Scientist: The target is the bacterial Cys-tRNA(Pro)/Cys-tRNA(Cys) deacylase: MGKKQKTNAVRILEQQKISFDLIEYDLSGDQVDGVTVANKIGYPVFVVYKTLLVTAGTNKYFVCIIPVDKELDLKSVAKVVGEKKVELLSLKDLLPTTGYIRGGCSPIGMKKLFPTIIDESAQNLDYIIVSGGKIGLQVKLAVPNLLKMTKGKLTSISKKKSD

The starting minibinder is: NERMERLRKEIERLMPIVIKLYVILDILQKQLRKESSYINRYQLKRQIRKLTRKIIFLQNKAQDLHQELQVLEEEAAAAQ

Backbone model:
């Protein structure tokens, strides 16, 4: 990569001495989605997760980590976090809220520690792959370490894509 | 301070541009899914690739500015 600066995610992982692998992938092509990313980095789709933010209103944000080939179940998220309704955070609010950009949002090293829910599909994985905090960068780490770092909880928050 | 305000203004200038480019990208991707002409598909793929590179460049720039702003904000809070 032409940039020498570490993302917040990588910096926090190193500062806390968490074991992780850094995985870079080439951004060439006409479309990049989570399944394509999994194929590019040579890992099964079921270990690659995307990080989505939802809001229940001003200053109520929740981090949701689900498989890249699944859709977020907003009703399940609302129930888990005790809100009547949640919605995906708009693109304009993503950077000021998290410090990350679309396609590079890591659950690690956001501006604040937000309540974090990890889809229960991750419960028995030996490792999980999430964004490293920049487009083209993934990190691989043990699920217990991600749970510890995010103070996250495992529950069902994903559903099959409607298509 | 002045530096922090300049960073805020530049981020505020960049992000609407990024959002607009994403709208255009979505339009081009929808067009590509419906296009059957080999030559037209090739041209759309080239446009999508160029646009994607520009979006990534501008987003990375905005992210770098935001990271600098965050550091300055933390330094200012620690000095009080």
């Amino acid at each position: 990569m032409g940039k020498k600066q570490k993302t917040n995610a990588v910096r926090i992982l190193e500062q806390q001495k968490i074991s992780f692998d850094l995985i870079e992938y080439d951004l060439s092509g006409d479309q990049v989605d989570g399944v394509t990313v999994a194929n590019k980095i040579g890992y099964p789709v079921f270990v690659v997760y995307k990080t989505l933010l939802v809001t229940a209103g001003t200053n109520k944000y929740f981090v949701c980590i689900i498989p890249v080939d699944k859709e977020l179940d907003l009703k399940s998220v609302a129930k888990v976090v005790g809100e009547k309704k949640v919605e995906l955070l708009s693109l304009k609010d993503l950077l000021p809220t998290t410090g990350y950009i679309r396609g590079g949002c890591s659950p690690i090293g956001m501006k604040k520690l937000f309540p974090t829910i990890i889809d229960e599909s991750a419960q028995n994985l030996d490792y999980i792959i999430v964004s490293g905090g920049k487009i083209g960068l993934q990190v691989k780490l043990a699920v217990p370490n991600l749970l510890k770092m995010t103070k996250g909880k495992l529950t069902s928050i994903s559903k099959k894509k409607s298509d | 301070n002045e530096r922090m305000e300049r960073l805020r203004k530049e981020i505020e200038r960049l992000m609407p541009i990024v959002i607009k480019l994403y709208v255009i990208l979505d339009i081009l991707q929808k067009q590509l899914r419906k296009e059957s002409s080999y030559i037209n598909r090739y041209q759309l793929k080239r446009q999508i690739r160029k646009l994607t590179r520009k979006i990534i460049f501008l987003q990375n720039k905005a992210q770098d500015l935001h990271q600098e702003l965050q550091v300055l904000e933390e330094e200012a809070a620690a000095a009080q």

Colleague: All structures and outcomes here are predictions rather than measurements, and real binding may differ.

Scientist: The first round is Q63W. The binder's Q63 rests against target I101 and hydrogen-bonds to the backbone of G99 and G133. What does tryptophan do there?

Colleague: It is predicted to diminish binding sharply, so the starting design remains our template. The mutant cannot be placed reliably on the target. The bulky ring probably fits poorly between these loops and cannot reproduce the amide's hydrogen bonds.

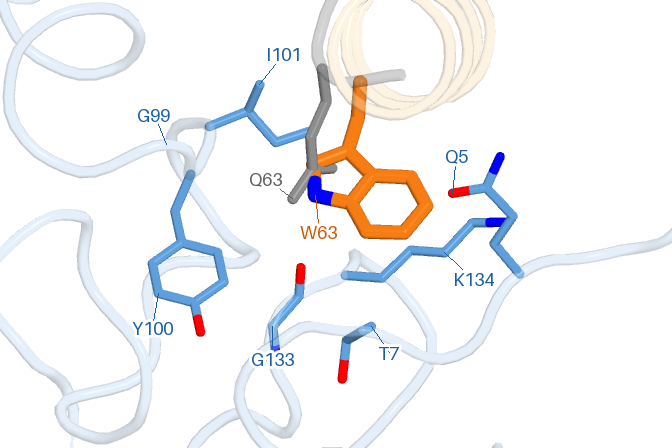
Q63W, with the old side chain gray, the new one orange and target residues, including G99, I101 and G133, blue. Throughout, dashed lines are the polar contacts of just the one model drawn; the text counts only contacts that most of the models share.

Scientist: What about I19G, R49D and N60L together? Binder I19 lies against target L91 and K92, while R49 grazes target G29 and N60 grazes I101 and K134.

Colleague: That design is inferior by the score, and the template stays. G19 hardly reaches target L91, D49 sits near the target's similarly charged D30, and L60 only brushes I101. Binder M15 also loses target L95. Lost packing, a more flexible helix and charge repulsion could each contribute.

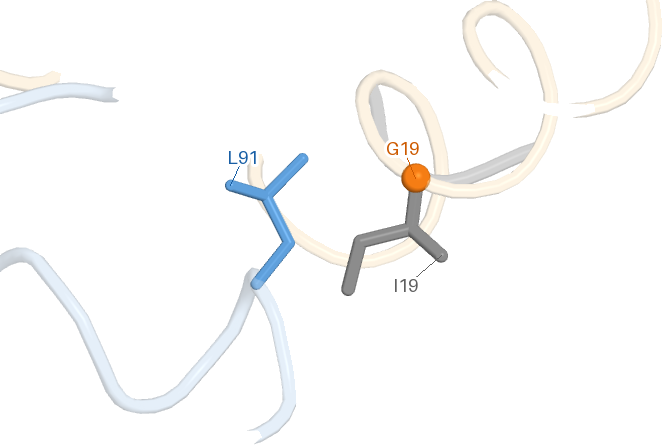
I19G beside target L91, with the old binder overlaid on the new pose.

Scientist: Next is T52I, on the binder's second helix, where threonine has no consistent target contact.

Colleague: This is predicted to boost binding and becomes the template. I52 nestles against target D30 and V32, probably because a larger, nonpolar side chain covers that loop better. Binder R49 and Q70 also settle against target D30 and K111, respectively, though M15 loses target L95.

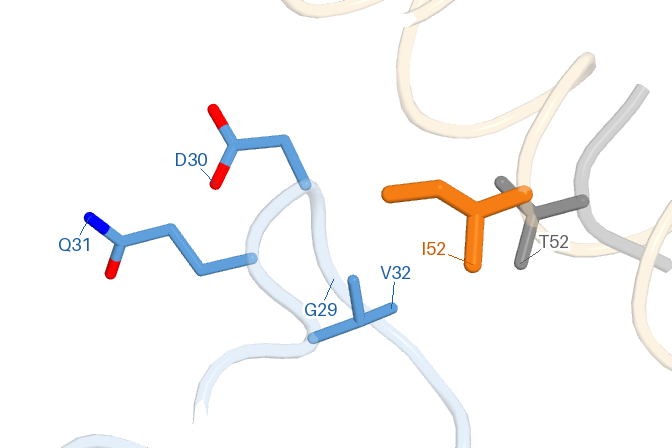
T52I with target G29, D30, Q31 and V32.

Scientist: And P16D with Q70E? P16, in the first helix, has no lasting target contact, while Q70 now leans on target K111.

Colleague: The pair is predicted to stabilize the complex, and both mutations carry forward. D16 has no steady partner here, E70 stays against K111, and binder M15 gains target L91. Removing proline may regularize the helix, and glutamate may suit the positive lysine, but their effects can't be separated.

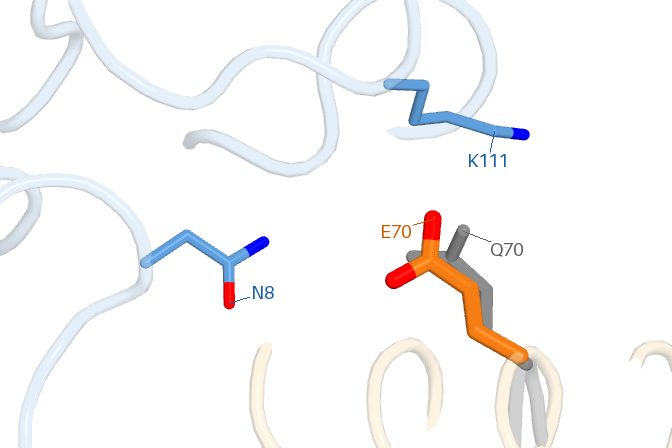
Q70E with target N8 and K111.

Scientist: How does Q43E fare? That second-helix glutamine makes no regular contact with the target.

Colleague: Predicted binding is essentially unchanged, so the template keeps Q43. Glutamate finds no partner either, which likely explains why its charge matters little.

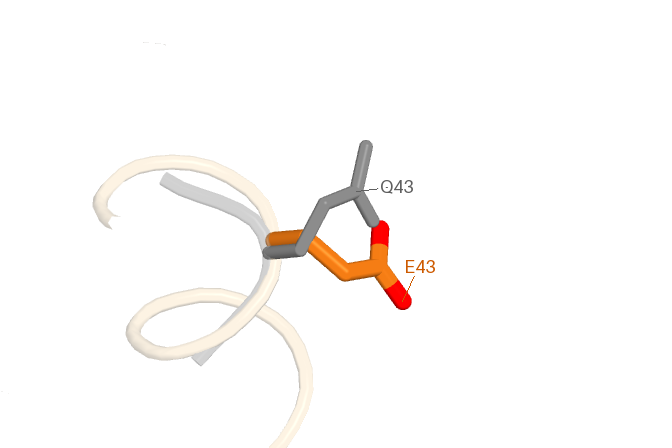
Q43E, with no target residue near enough to show.

Scientist: Now take M4I, E12D and N60T. Binder M4 and E12 have no steady contacts, and N60 just skims target I101 and I135.

Colleague: By the score, this combination is superior, and it becomes the template. D12 forms a salt bridge with target K92, I4 stays out of the interface, and T60 skims I101. The shorter acid may place its charge better against the lysine, although no mutation here is tested alone.

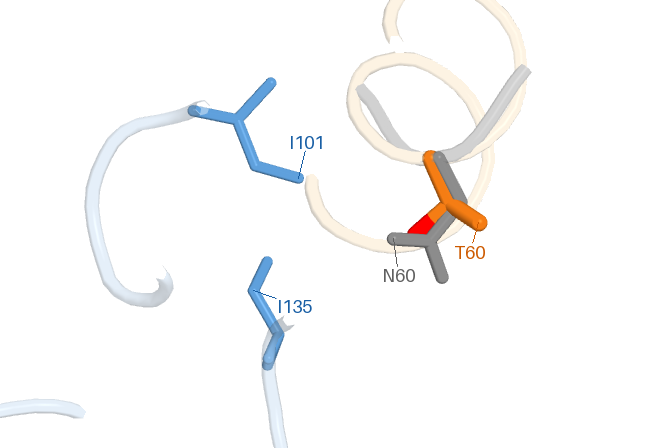
N60T with target I101 and I135.

Scientist: Binder Q59 sits against target I101 and hydrogen-bonds to the backbone of R102. What happens with Q59Y?

Colleague: It is predicted to destabilize the complex, so Q59 stays. Tyrosine keeps a hydrogen bond to that backbone and contacts target L91, I101 and R102. Binder K45 gains target D30, while M15 loses L91. The ring may crowd its neighbors, but the contacts don't clearly explain the decline.

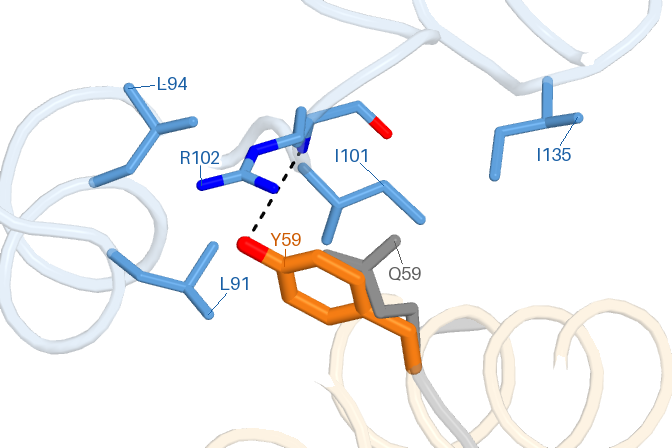
Q59Y among target residues including L91, I101 and R102.

Scientist: Then come K45S and E70L. In this template, K45 only lightly touches target D30, as E70 does K111.

Colleague: The score is about level, and neither is kept. S45 hydrogen-bonds to target D30, binder Q29 bonds to that residue's backbone, and L70 rests on target K111. These gains may merely offset the loss of attraction between opposite charges.

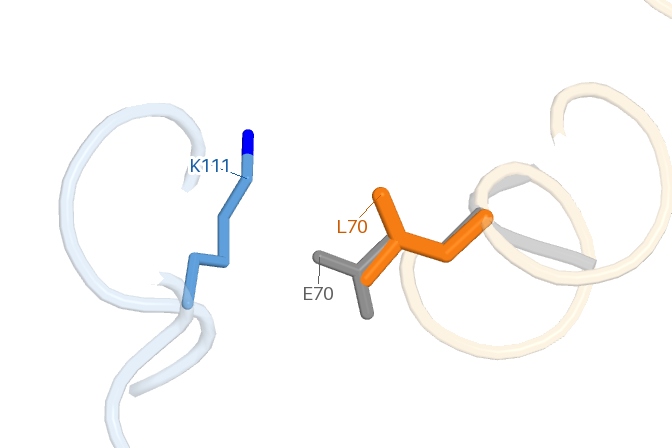
E70L beside target K111.

Scientist: What of I52L with Q67H? I52 covers target D30, Q31 and V32, and Q67 grazes target Q5.

Colleague: Predicted stability hardly moves, so the template stands. L52 keeps D30 and V32, H67 still grazes Q5, and binder K45 meets target D30. Either branched, nonpolar side chain seems able to serve this loop.

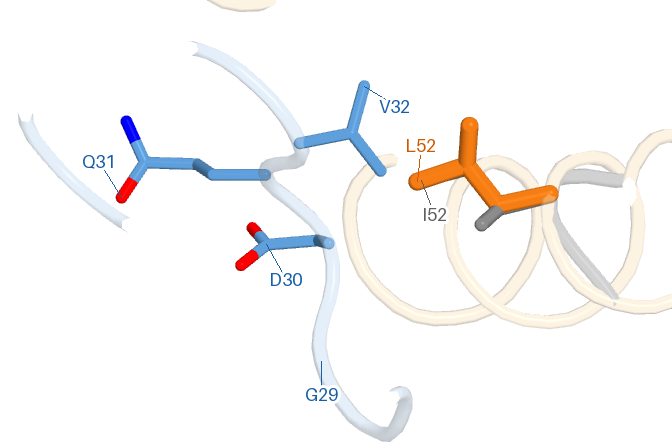
I52L with target G29, D30, Q31 and V32.

Scientist: Consider D12K, Q59E and H66N. D12 pairs with target K92, Q59 engages I101 and the R102 backbone, and H66 lies against target L95 and P96.

Colleague: Together they are predicted to diminish binding greatly, and they are dropped. K12 loses the salt bridge, E59 keeps I101 without the hydrogen bond, and N66 retains only L95. Binder M15 also leaves target L91. Lysine cannot pair with lysine, and charged glutamate lacks glutamine's hydrogen-bond donor, so several losses probably add up.

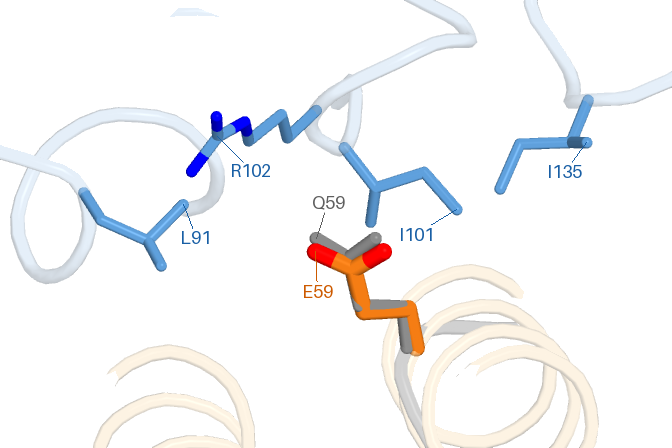
Q59E with target L91, I101, R102 and I135.

Scientist: Does K54R matter? That second-helix lysine has no persistent target contact.

Colleague: It is neither superior nor inferior by the score, and K54 remains. Arginine keeps the charge and likewise finds no partner, so the target presumably sees little difference.

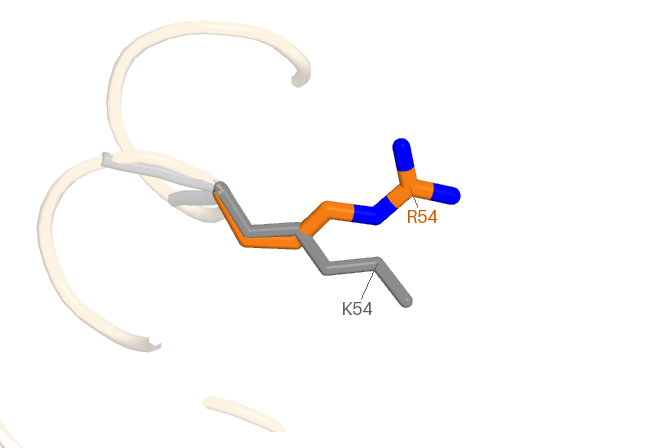
K54R, with no target residue close enough to draw.

Scientist: How about D16Y and Q63L? In the current template, D16 forms a salt bridge with target K92. Q63 touches target L95 and I101 and still bonds to the G99 and G133 backbone.

Colleague: This pair is far inferior by the score, leaving the template as it is. Y16 has no steady contact, and L63 keeps only I101. Leucine's side chain cannot hydrogen-bond, which, alongside Q63W, suggests the amide matters. The lost salt bridge may share the blame.

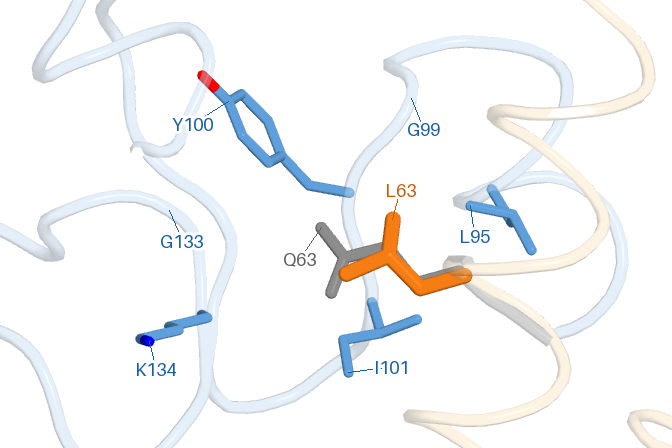
Q63L among target residues including L95, G99, I101 and G133.

Scientist: Next are I56V and Q59D. I56 fits against target L27 and I135, and Q59 has its contacts with I101 and the R102 backbone.

Colleague: They are predicted to destabilize the complex severely, so neither carries forward. V56 loses L27, D59 keeps I101 but loses the hydrogen bond, and binder M15 parts from target L91. Shortening may cost packing at 56, and an acid again seems a poor substitute at 59, though neither effect is isolated.

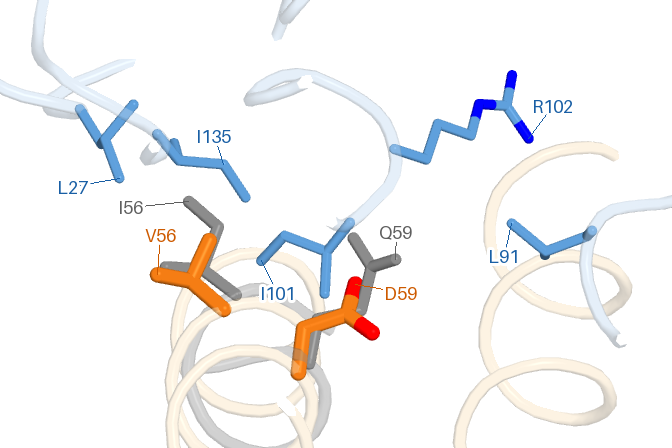
Q59D and I56V with target residues including L27, I101, R102 and I135.

Scientist: And Q67Y, where the binder's glutamine only brushes target Q5?

Colleague: Binding is predicted to stay much the same, so Q67 is retained. Tyrosine lies against target M1 and Q5 and hydrogen-bonds to Q5, while binder Q63 loses target L95. Contacts with a possibly mobile chain end may be worth little.

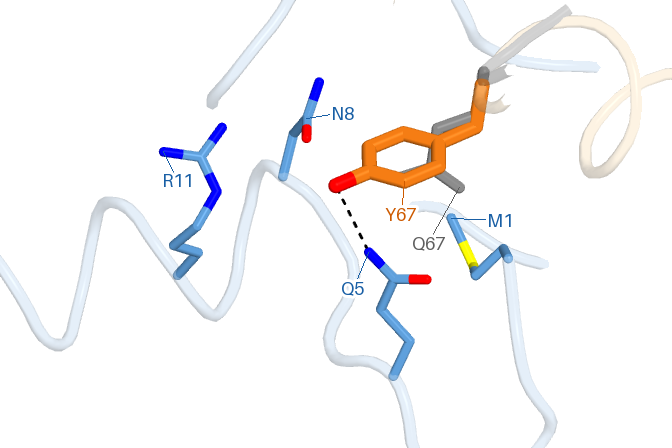
Q67Y with target M1, Q5, N8 and R11.

Scientist: What do M15L and E73Q do? M15 leans on target L91, and E73 has no stable partner on the target.

Colleague: They roughly tie with the template by the score and aren't adopted. L15 shifts to target K92 and L95, binder V18 picks up L91, and Q73 stays unengaged. The packing appears to be redistributed without a net gain.

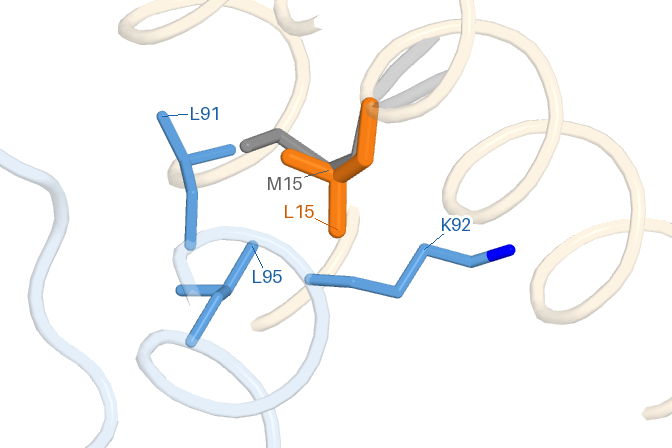
M15L with target L91, K92 and L95.

Scientist: Which design is best overall?

Colleague: The template from round six, carrying M4I, E12D, P16D, T52I, N60T and Q70E. It is far superior to the start by the score, and its interface is predicted with confidence. Its sequence is: NERIERLRKEIDRLMDIVIKLYVILDILQKQLRKESSYINRYQLKRQIRKLIRKIIFLQTKAQDLHQELEVLEEEAAAAQ

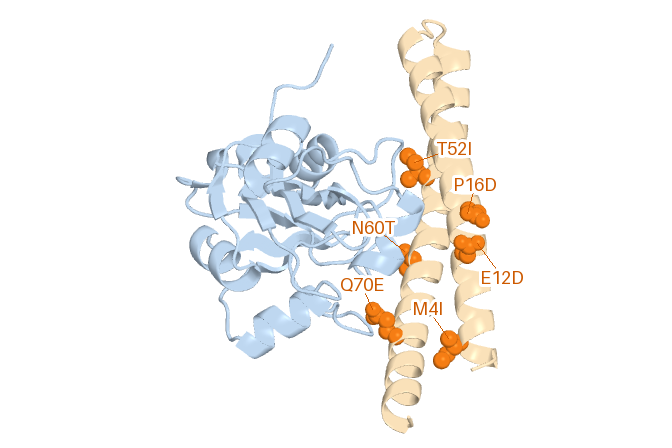
The final complex, with the target pale blue, the binder pale orange and side chains that differ from the start as orange spheres.

Scientist: So what does this target want from a binder?

Colleague: The predictions favor glutamines at binder positions 59 and 63, resting on target I101 and hydrogen-bonding to the loop backbone at R102, G99 and G133. Along the same helix, they favor isoleucine or leucine at 52 against target D30 and V32. The best design also keeps I48 and R49 on target D30, I56 on L27 and I135, and H66 on L95 and P96.

On the first helix, they favor hydrophobic side chains at 15, 19 and 22 around target L91, with aspartates at 12 and 16 pairing with target K92.

They disfavor tyrosine at 59 and tryptophan at 63. Combined mutations also caution, less certainly, against acids at 49 or 59, leucine at 63, smaller side chains at 19, 56 or 66, and removing the acids facing K92. Extra contacts at the edges of the interface bring little predicted benefit.